Researcher: The target is a type II toxin-antitoxin system RelE/ParE family toxin from an unclassified Cenarchaeum.

Target sequence: MTSEVKWILVQSRQYEKHRKRYQHDQNVSKTLCERLKSLQDAKDPERLGDIKVGPLNGAYGTRLSKSVRLLFMVDRGAKIIRLLGIGDHKNVYHHD

Starting nanobody, numbered sequentially along the chain: QVQLVESGGGLVQAGDSLRLSCAASGRTFSINVVAWFRQAPGKEREFVAAINLNIPLTYYADSVRGRFTISKDNAKNTVNLRMNSLKSEDTAIYYCAASSGRFNEYLLKPSFYNYWGQGTQVTVSS

The two are predicted to dock like this:
């Protein structure tokens, strides 16, 4: 009943490009795995991130390390979470 | 061409555990997603669980979440489905399926998957 919302995590091309850049960073990769599992199982995945403003208005970010963030969006109508990117806070919006 | 072979099916009692394995051969370098589906008599094939082979990202059908675990065994190059707390409703032919696609909106649809095994029977007696 309370777990009726199950999210498919949709991997964008940009997200996969970014993820590959960090694949050998053991701390980022481990934390990414933990965050993805938490997002999948969350009733309100928005609460697991901070809302972003500017060009990515409506997106959320959650920390993977001191400087690295995972960006995502929640589409409640489709019951999906779109993984938008991974990167340094300043770069994830502007480089990829 | 990719070939998938399931193993590990059998007859068990309700409450028991069972482990299915999916072995892949052929041109497997392009496979990104492996999933298990099941089909009970008179029903359509339904999604059970999926795993992304490039990052440990999994997804489960609601009916099995918390009871079943999909995982990759790197030593044996298999994708396994550990099924705990089995119920009579879990009785079905279990199929391994593989796709070259990314996790996306169609993950639960059989049409997302390019390759299929022949299936292994799991029977759970009450």
């Amino acid at each position: 009943m309370t777990s009726e919302v199950k999210w498919i995590l949709v991997q964008s091309r940009q997200y996969e490009k970014h993820r590959k850049r960090y694949q050998h960073d053991q701390n980022v990769s481990k934390t990414l795995c933990e965050r993805l599992k938490s997002l999948q199982d969350a009733k309100d995945p928005e609460r697991l991130g901070d809302i972003k403003v500017g060009p990515l208005n409506g997106a959320y970010g959650t920390r993977l390390s001191k400087s690295v963030r995972l960006l995502f969006m929640v589409d409640r109508g489709a019951k999906i979470i779109r993984l938008l990117g991974i990167g340094d806070h300043k770069n994830v919006y502007h480089h990829d | 061409q990719v070939q998938l072979v399931e193993s590990g099916g059998g007859l068990v009692q309700a409450g028991d555990s069972l482990r299915l394995s999916c072995a892949a051969s052929g041109r497997t370098f392009s496979i990104n997603v492996v999933a298990w589906f099941r089909q009970a008599p008179g029903k359509e094939r339904e999604f059970v669980a999926a795993i992304n082979l490039n990052i440990p990202l999994t997804y489960y059908a609601d009916s099995v979440r918390g009871r079943f675990t999909i995982s990759k065994d790197n030593a044996k190059n298999t994708v396994n489905l550990r099924m705990n707390s089995l119920k009579s409703e879990d009785t079905a032919i279990y199929y391994c399926a593989a796709s070259s696609g990314r996790f996306n909106e169609y993950l639960l649809k059989p049409s997302f998957y390019n390759y299929w095994g022949q299936g292994t029977q799991v029977t759970v007696s009450s």

All structures and binding effects here are computed, not measured.

What does L57K+Y59I+R102G do to the binder?

Modeller: It is predicted to diminish binding sharply. In CDR2, L57 packs against target L9 and L36, and Y59 against target K6, W7 and I8. In CDR3, R102 hydrogen-bonds to the target's Q11 backbone. The variant has no reliable pose, perhaps because it puts charge on a hydrophobic patch and removes an aromatic ring and the arginine side chain.

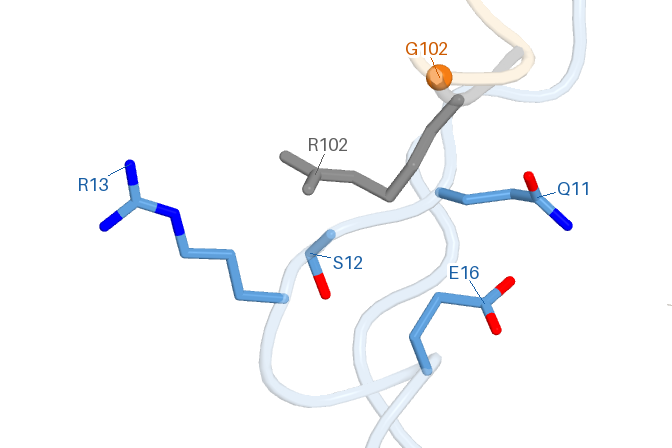
R102G near target Q11, R13 and E16, overlaid on the earlier pose, with the old side chain gray, the new orange and target residues blue. Only one of the repeated predictions is pictured each time, with dashes for its possible hydrogen bonds; the text follows the consensus of the predictions, so the two can differ.

Researcher: And T58R+Y59H+E105R?

Modeller: That is a far poorer predicted binder. In the baseline, T58's backbone hydrogen-bonds to target Q40, and E105 in CDR3 forms a salt bridge with target R82. Reversing that charge could bring repulsion, though no dependable pose emerges to show it.

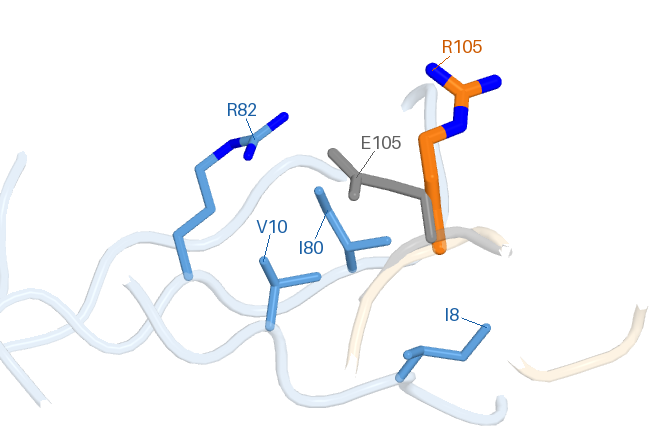
E105R near target V10, I80 and R82, overlaid on the earlier pose.

Researcher: How does I55L+K109R compare?

Modeller: It is less likely to bind, by the model. I55 in CDR2 rests against target R19, while K109 in CDR3 has no lasting contact. Both substitutions are conservative, yet the placement becomes uncertain, and the contacts don't explain why.

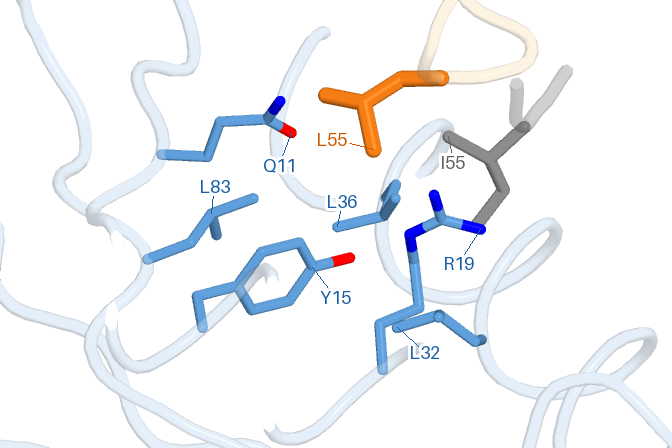
I55L near target R19, L32 and L36.

Researcher: What about Y59M+R102H?

Modeller: The pair is predicted to be strongly deleterious, with no settled pose. Methionine lacks the flat ring Y59 lays against target K6, W7 and I8, and histidine may not reach target Q11 and E16 as R102 does.

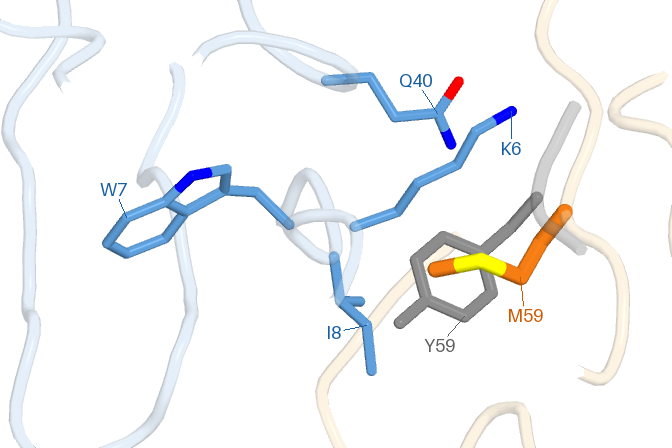
Y59M near target K6, W7 and I8.

Researcher: And N52R+N104Y+E105D?

Modeller: Expect a much weaker binder. N52 in CDR2 hydrogen-bonds to target Q11, and N104 in CDR3 grazes target I8 and V10. Larger residues might crowd that strand, while the shorter D105 might miss target R82. The new contacts are unresolved.

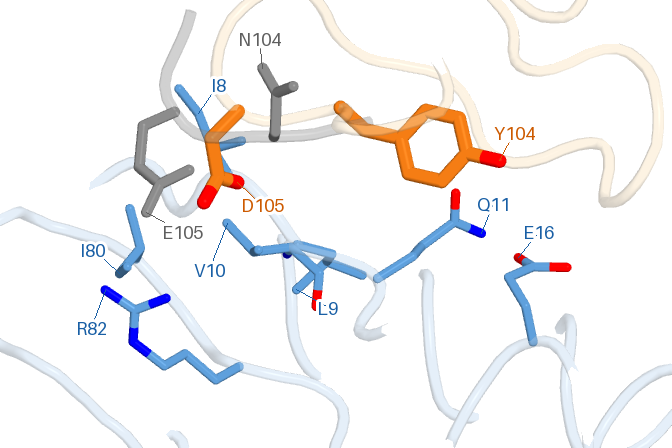
E105D+N104Y near target I8, V10 and R82, overlaid on the earlier pose.

Researcher: What happens with Y59Q+N104S?

Modeller: It is a poorer predicted binder, without a clear pose. Both new residues are polar, and glutamine probably replaces little of Y59's packing on target K6, W7 and I8. N104 has only slight contact to lose.

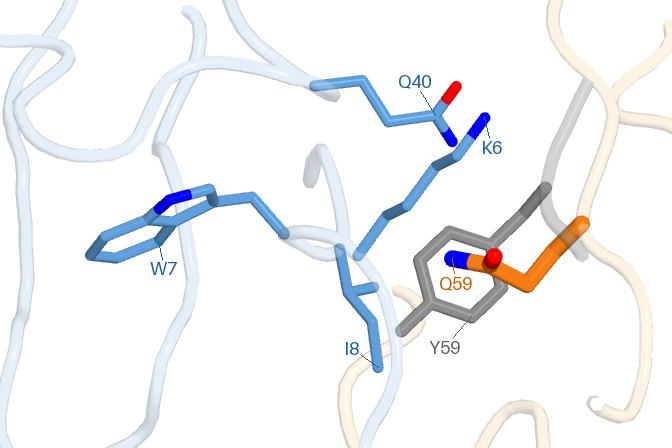
Y59Q near target K6, W7 and I8.

Researcher: And N54Y+Y59R?

Modeller: By the model, it is far less likely to bind. N54 in CDR2 has no steady partner, while R59 would add positive charge near target K6, already close to the binder's framework R65. Repulsion is plausible, but there is no trustworthy pose to check.

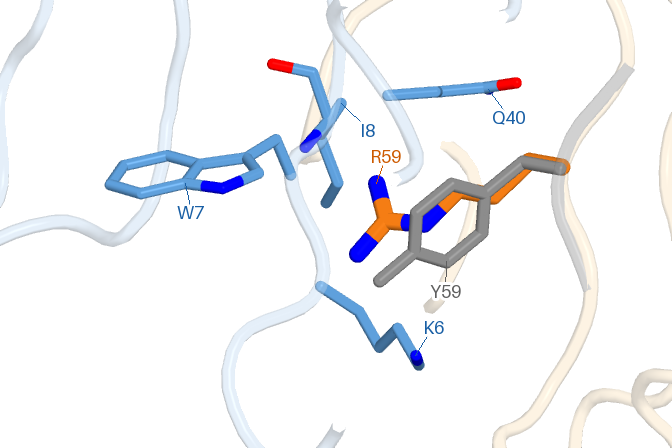
Y59R near target K6, W7 and I8, overlaid on the earlier pose.

Researcher: How does I55S+L57F+R102G fare?

Modeller: It is predicted to diminish binding greatly and cannot be placed reliably. Serine and glycine offer little to pack against target R19, Q11 and E16, and phenylalanine may fit target L9 and L36 less well than L57.

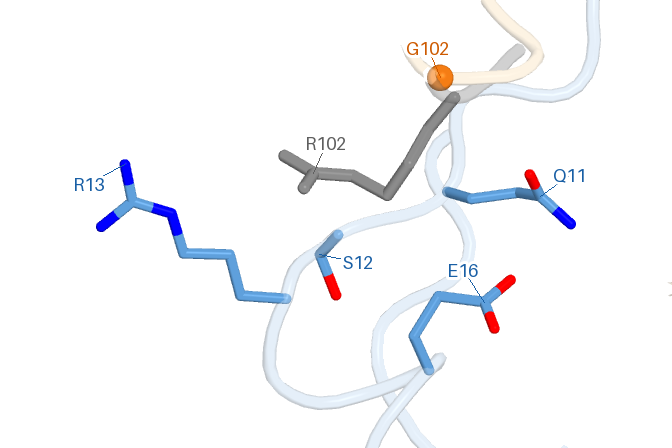
R102G near target Q11, R13 and E16, overlaid on the earlier pose.

Researcher: What about I55W+T58P+R102L?

Modeller: This is predicted to boost binding and becomes the baseline. W55 keeps the contact with target R19 and adds Q11 and L36. P58 preserves the backbone hydrogen bond to target Q40. L102 gives up a hydrogen bond but still packs on target Q11 and E16, without placing a positive charge near R13. Binder P56 loses target C33. Broader packing and less repulsion may both help, though no substitution is isolated.

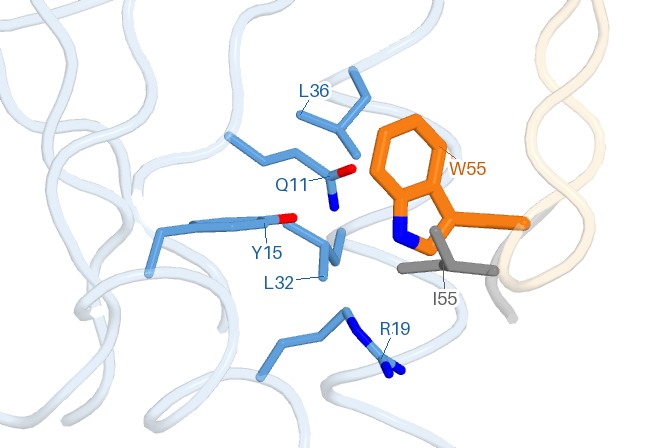
I55W near target Q11, R19 and L36.

Researcher: From there, P58E+Y59Q+E105W?

Modeller: It is expected to be a much weaker binder, with no firm pose. It removes proline's rigidity at the bond to target Q40, along with Y59's ring. E105 now only brushes target V10 and R82, so a lost salt bridge is an unlikely explanation.

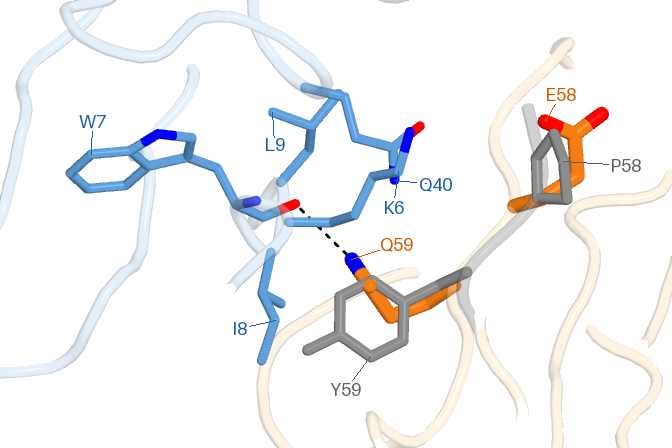
Y59Q+P58E near target K6, I8 and Q40.

Researcher: And L57S+L102F+L108V?

Modeller: The set is predicted to be highly deleterious, leaving the placement uncertain. L57 now packs against target L9, L36, K37 and Q40, a surface serine could hardly cover. F102 adds bulk by target Q11 and E16, while L108 in CDR3 merely skims target I8.

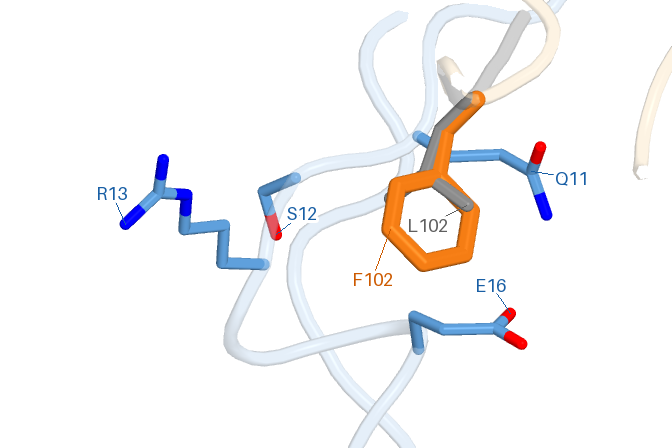
L102F near target Q11, R13 and E16, overlaid on the earlier pose.

Researcher: What does N54Y+L57W+E105V give?

Modeller: A far poorer predicted binder, lacking a credible pose. N54 and E105 touch the target only lightly, but L57 is well packed, and tryptophan may be too large for its place by target L9 and L36.

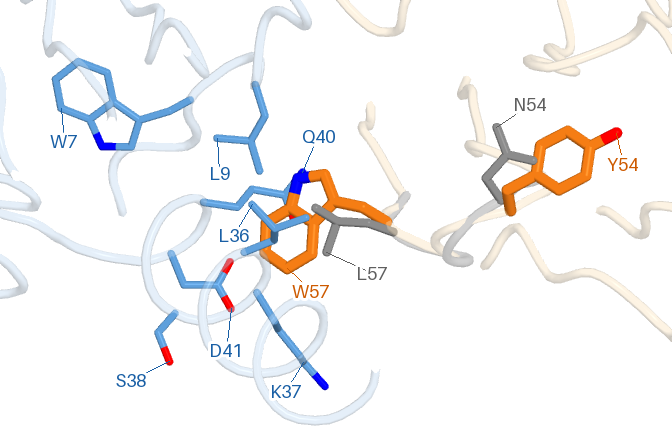
L57W+N54Y near target L9, L36, K37 and Q40, overlaid on the earlier pose.

Researcher: And W55L+L102R+N104D?

Modeller: It is expected to be a weaker binder. L55 keeps target Q11 and L36 but trades R19 for Y15. R102 forms a salt bridge with target E16, yet sits near positive R13, which may offset the gain. D104 only grazes the target's strand. Binder Y59 gains a hydrogen bond to the target's L9 backbone while losing K6 and W7.

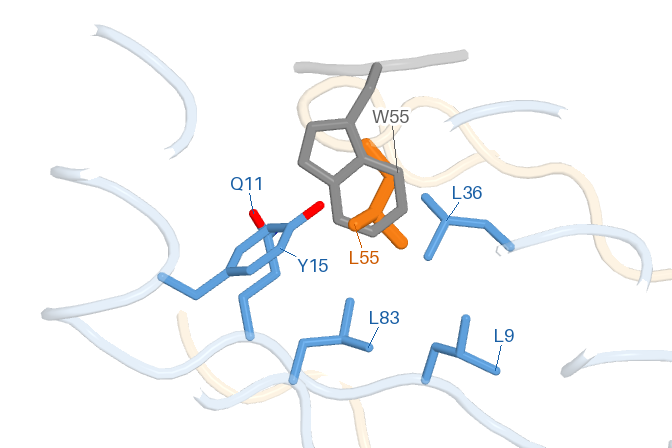
W55L near target Q11, Y15 and L36, with the old binder overlaid on the new pose.

Researcher: How about L102F+F103Y+L108F?

Modeller: The model makes it much less likely to bind. F103 in CDR3 packs on target Q11 and hydrogen-bonds to it through its backbone. Enlarging all three residues could disturb that close approach, though the pose is too uncertain to tell.

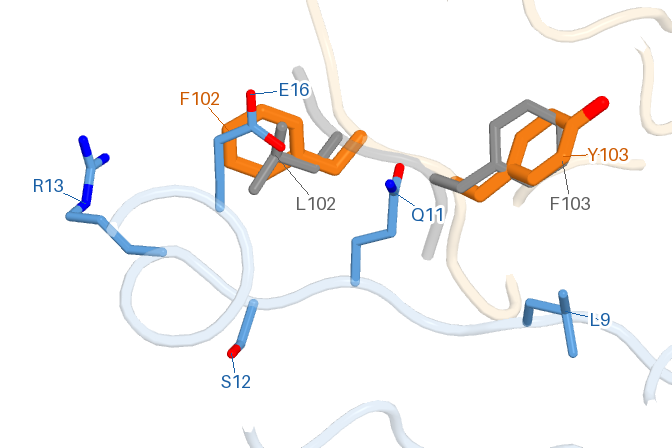
L102F+F103Y near target Q11, R13 and E16.

Researcher: And L102V+E105D?

Modeller: Binding is predicted to diminish steeply, with no stable placement. Each side chain shortens by one carbon, so valine may fall short of target Q11 and E16, and aspartate may lose the light contact with target V10 and R82.

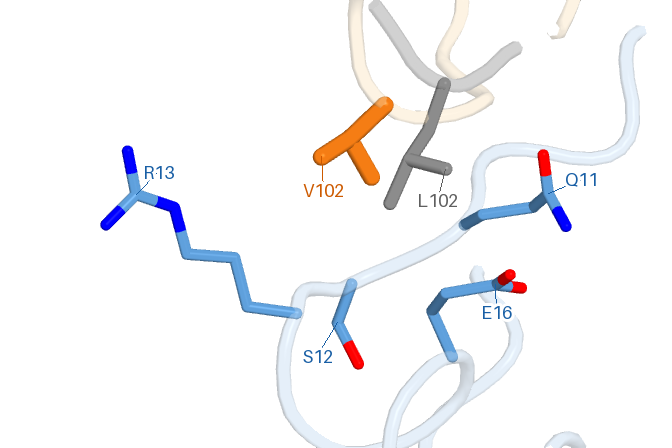
L102V near target Q11, R13 and E16, overlaid on the earlier pose.

Researcher: What about W55L+F103L?

Modeller: The pair is predicted to be beneficial and is carried forward. L55 packs on target R19 and L32, leaving Q11 and L36. L103 keeps the backbone hydrogen bonds and packing with target Q11, so a ring seems unnecessary there. Binder Y59 leaves target K6, W7 and I8 to hydrogen-bond with the L9 backbone and pack on Q40. Since L55 also appears in poorer variants, its value probably depends on the accompanying residues.

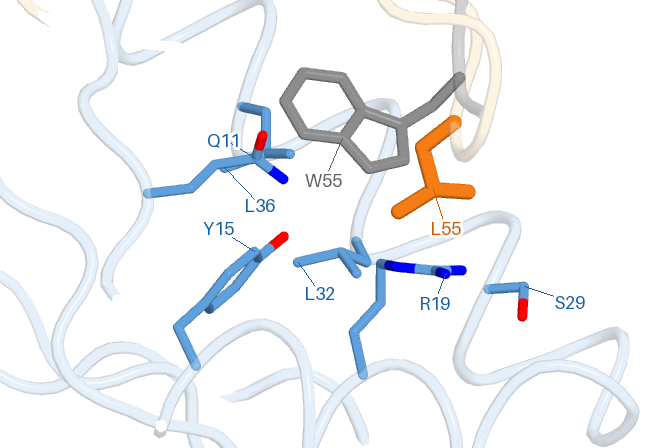
W55L near target R19, L32 and L36.

Researcher: And Y59K+N104G+L107A?

Modeller: That is expected to be a far weaker binder, with unresolved contacts. Lysine is unlikely to reproduce Y59's bond to target L9, alanine trims the CDR3 side chain that packs on target I8, and glycine may loosen the loop.

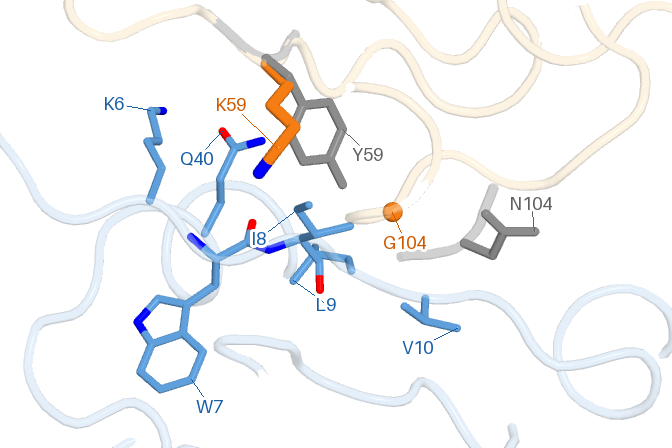
Y59K+N104G near target I8, L9 and Q40, overlaid on the earlier pose.

Researcher: How does N54G+S100T+K109R do?

Modeller: It is a better predicted binder and the new baseline. N54 hydrogen-bonds to target E16 and packs on R19, whereas G54 bonds to R19 through its backbone. Glycine may let the loop settle closer. Positions 100 and 109 in CDR3 make no steady contact before or after, but indirect effects are possible.

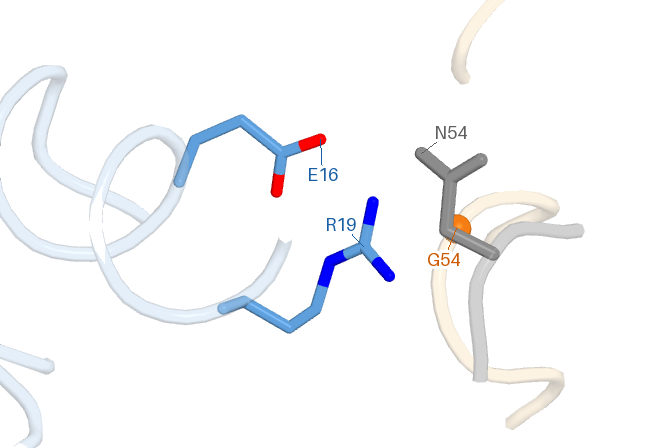
N54G near target E16 and R19.

Researcher: And F29S+N104T+S111D?

Modeller: It is predicted to be deleterious, so the baseline stands. Position 29 in CDR1 and 111 in CDR3 stay off the target, and T104 only grazes target I8, V10 and Q11. Binder N52 gains a hydrogen bond to target Q11, but L55 shifts from target L32 and C33 to L9 and Q11, and L102 loses target R13. Losing F29 might unsettle the loops, though the cause is unclear.

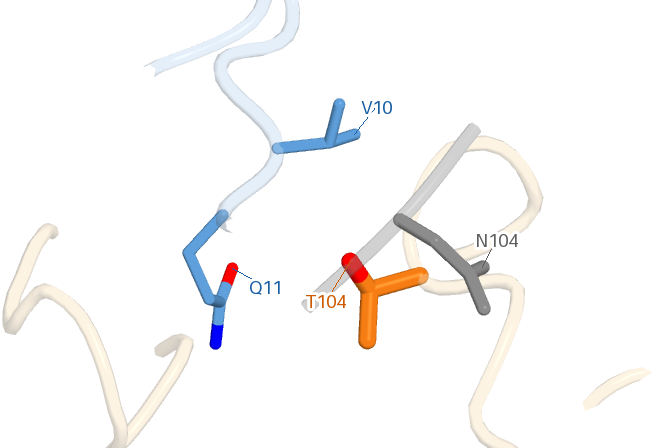
N104T near target V10 and Q11.

Researcher: Which design is best overall?

Modeller: The one carrying N54G+I55L+T58P+S100T+R102L+F103L+K109R. It is a far better predicted binder than the start, with a moderately confident interface.

Final sequence: QVQLVESGGGLVQAGDSLRLSCAASGRTFSINVVAWFRQAPGKEREFVAAINLGLPLPYYADSVRGRFTISKDNAKNTVNLRMNSLKSEDTAIYYCAASTGLLNEYLLRPSFYNYWGQGTQVTVSS

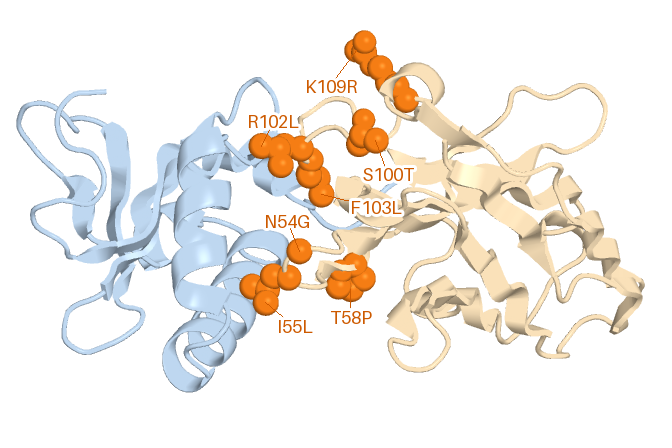
The final complex, with the target pale blue, the binder pale orange and side chains that differ from the start as orange spheres.

Researcher: What does this target want from a binder?

Modeller: The predictions favor leucine packing combined with backbone hydrogen bonds. In CDR2, L55 covers target L32 and C33, and L57 covers L36, K37 and Q40. The backbones of binder G54 and P58 bond to target R19 and Q40, while binder Y59 bonds to the target's L9 backbone. In CDR3, L102 packs on target R13 and E16, L103 pairs backbones with target Q11, and L107 rests on target I8.

They disfavor replacing binder L57, Y59 or E105, and putting glycine, valine, histidine or phenylalanine at 102. Positive charge near target R13 also looks best avoided. Every trial combines substitutions, so these preferences for individual positions remain inferences.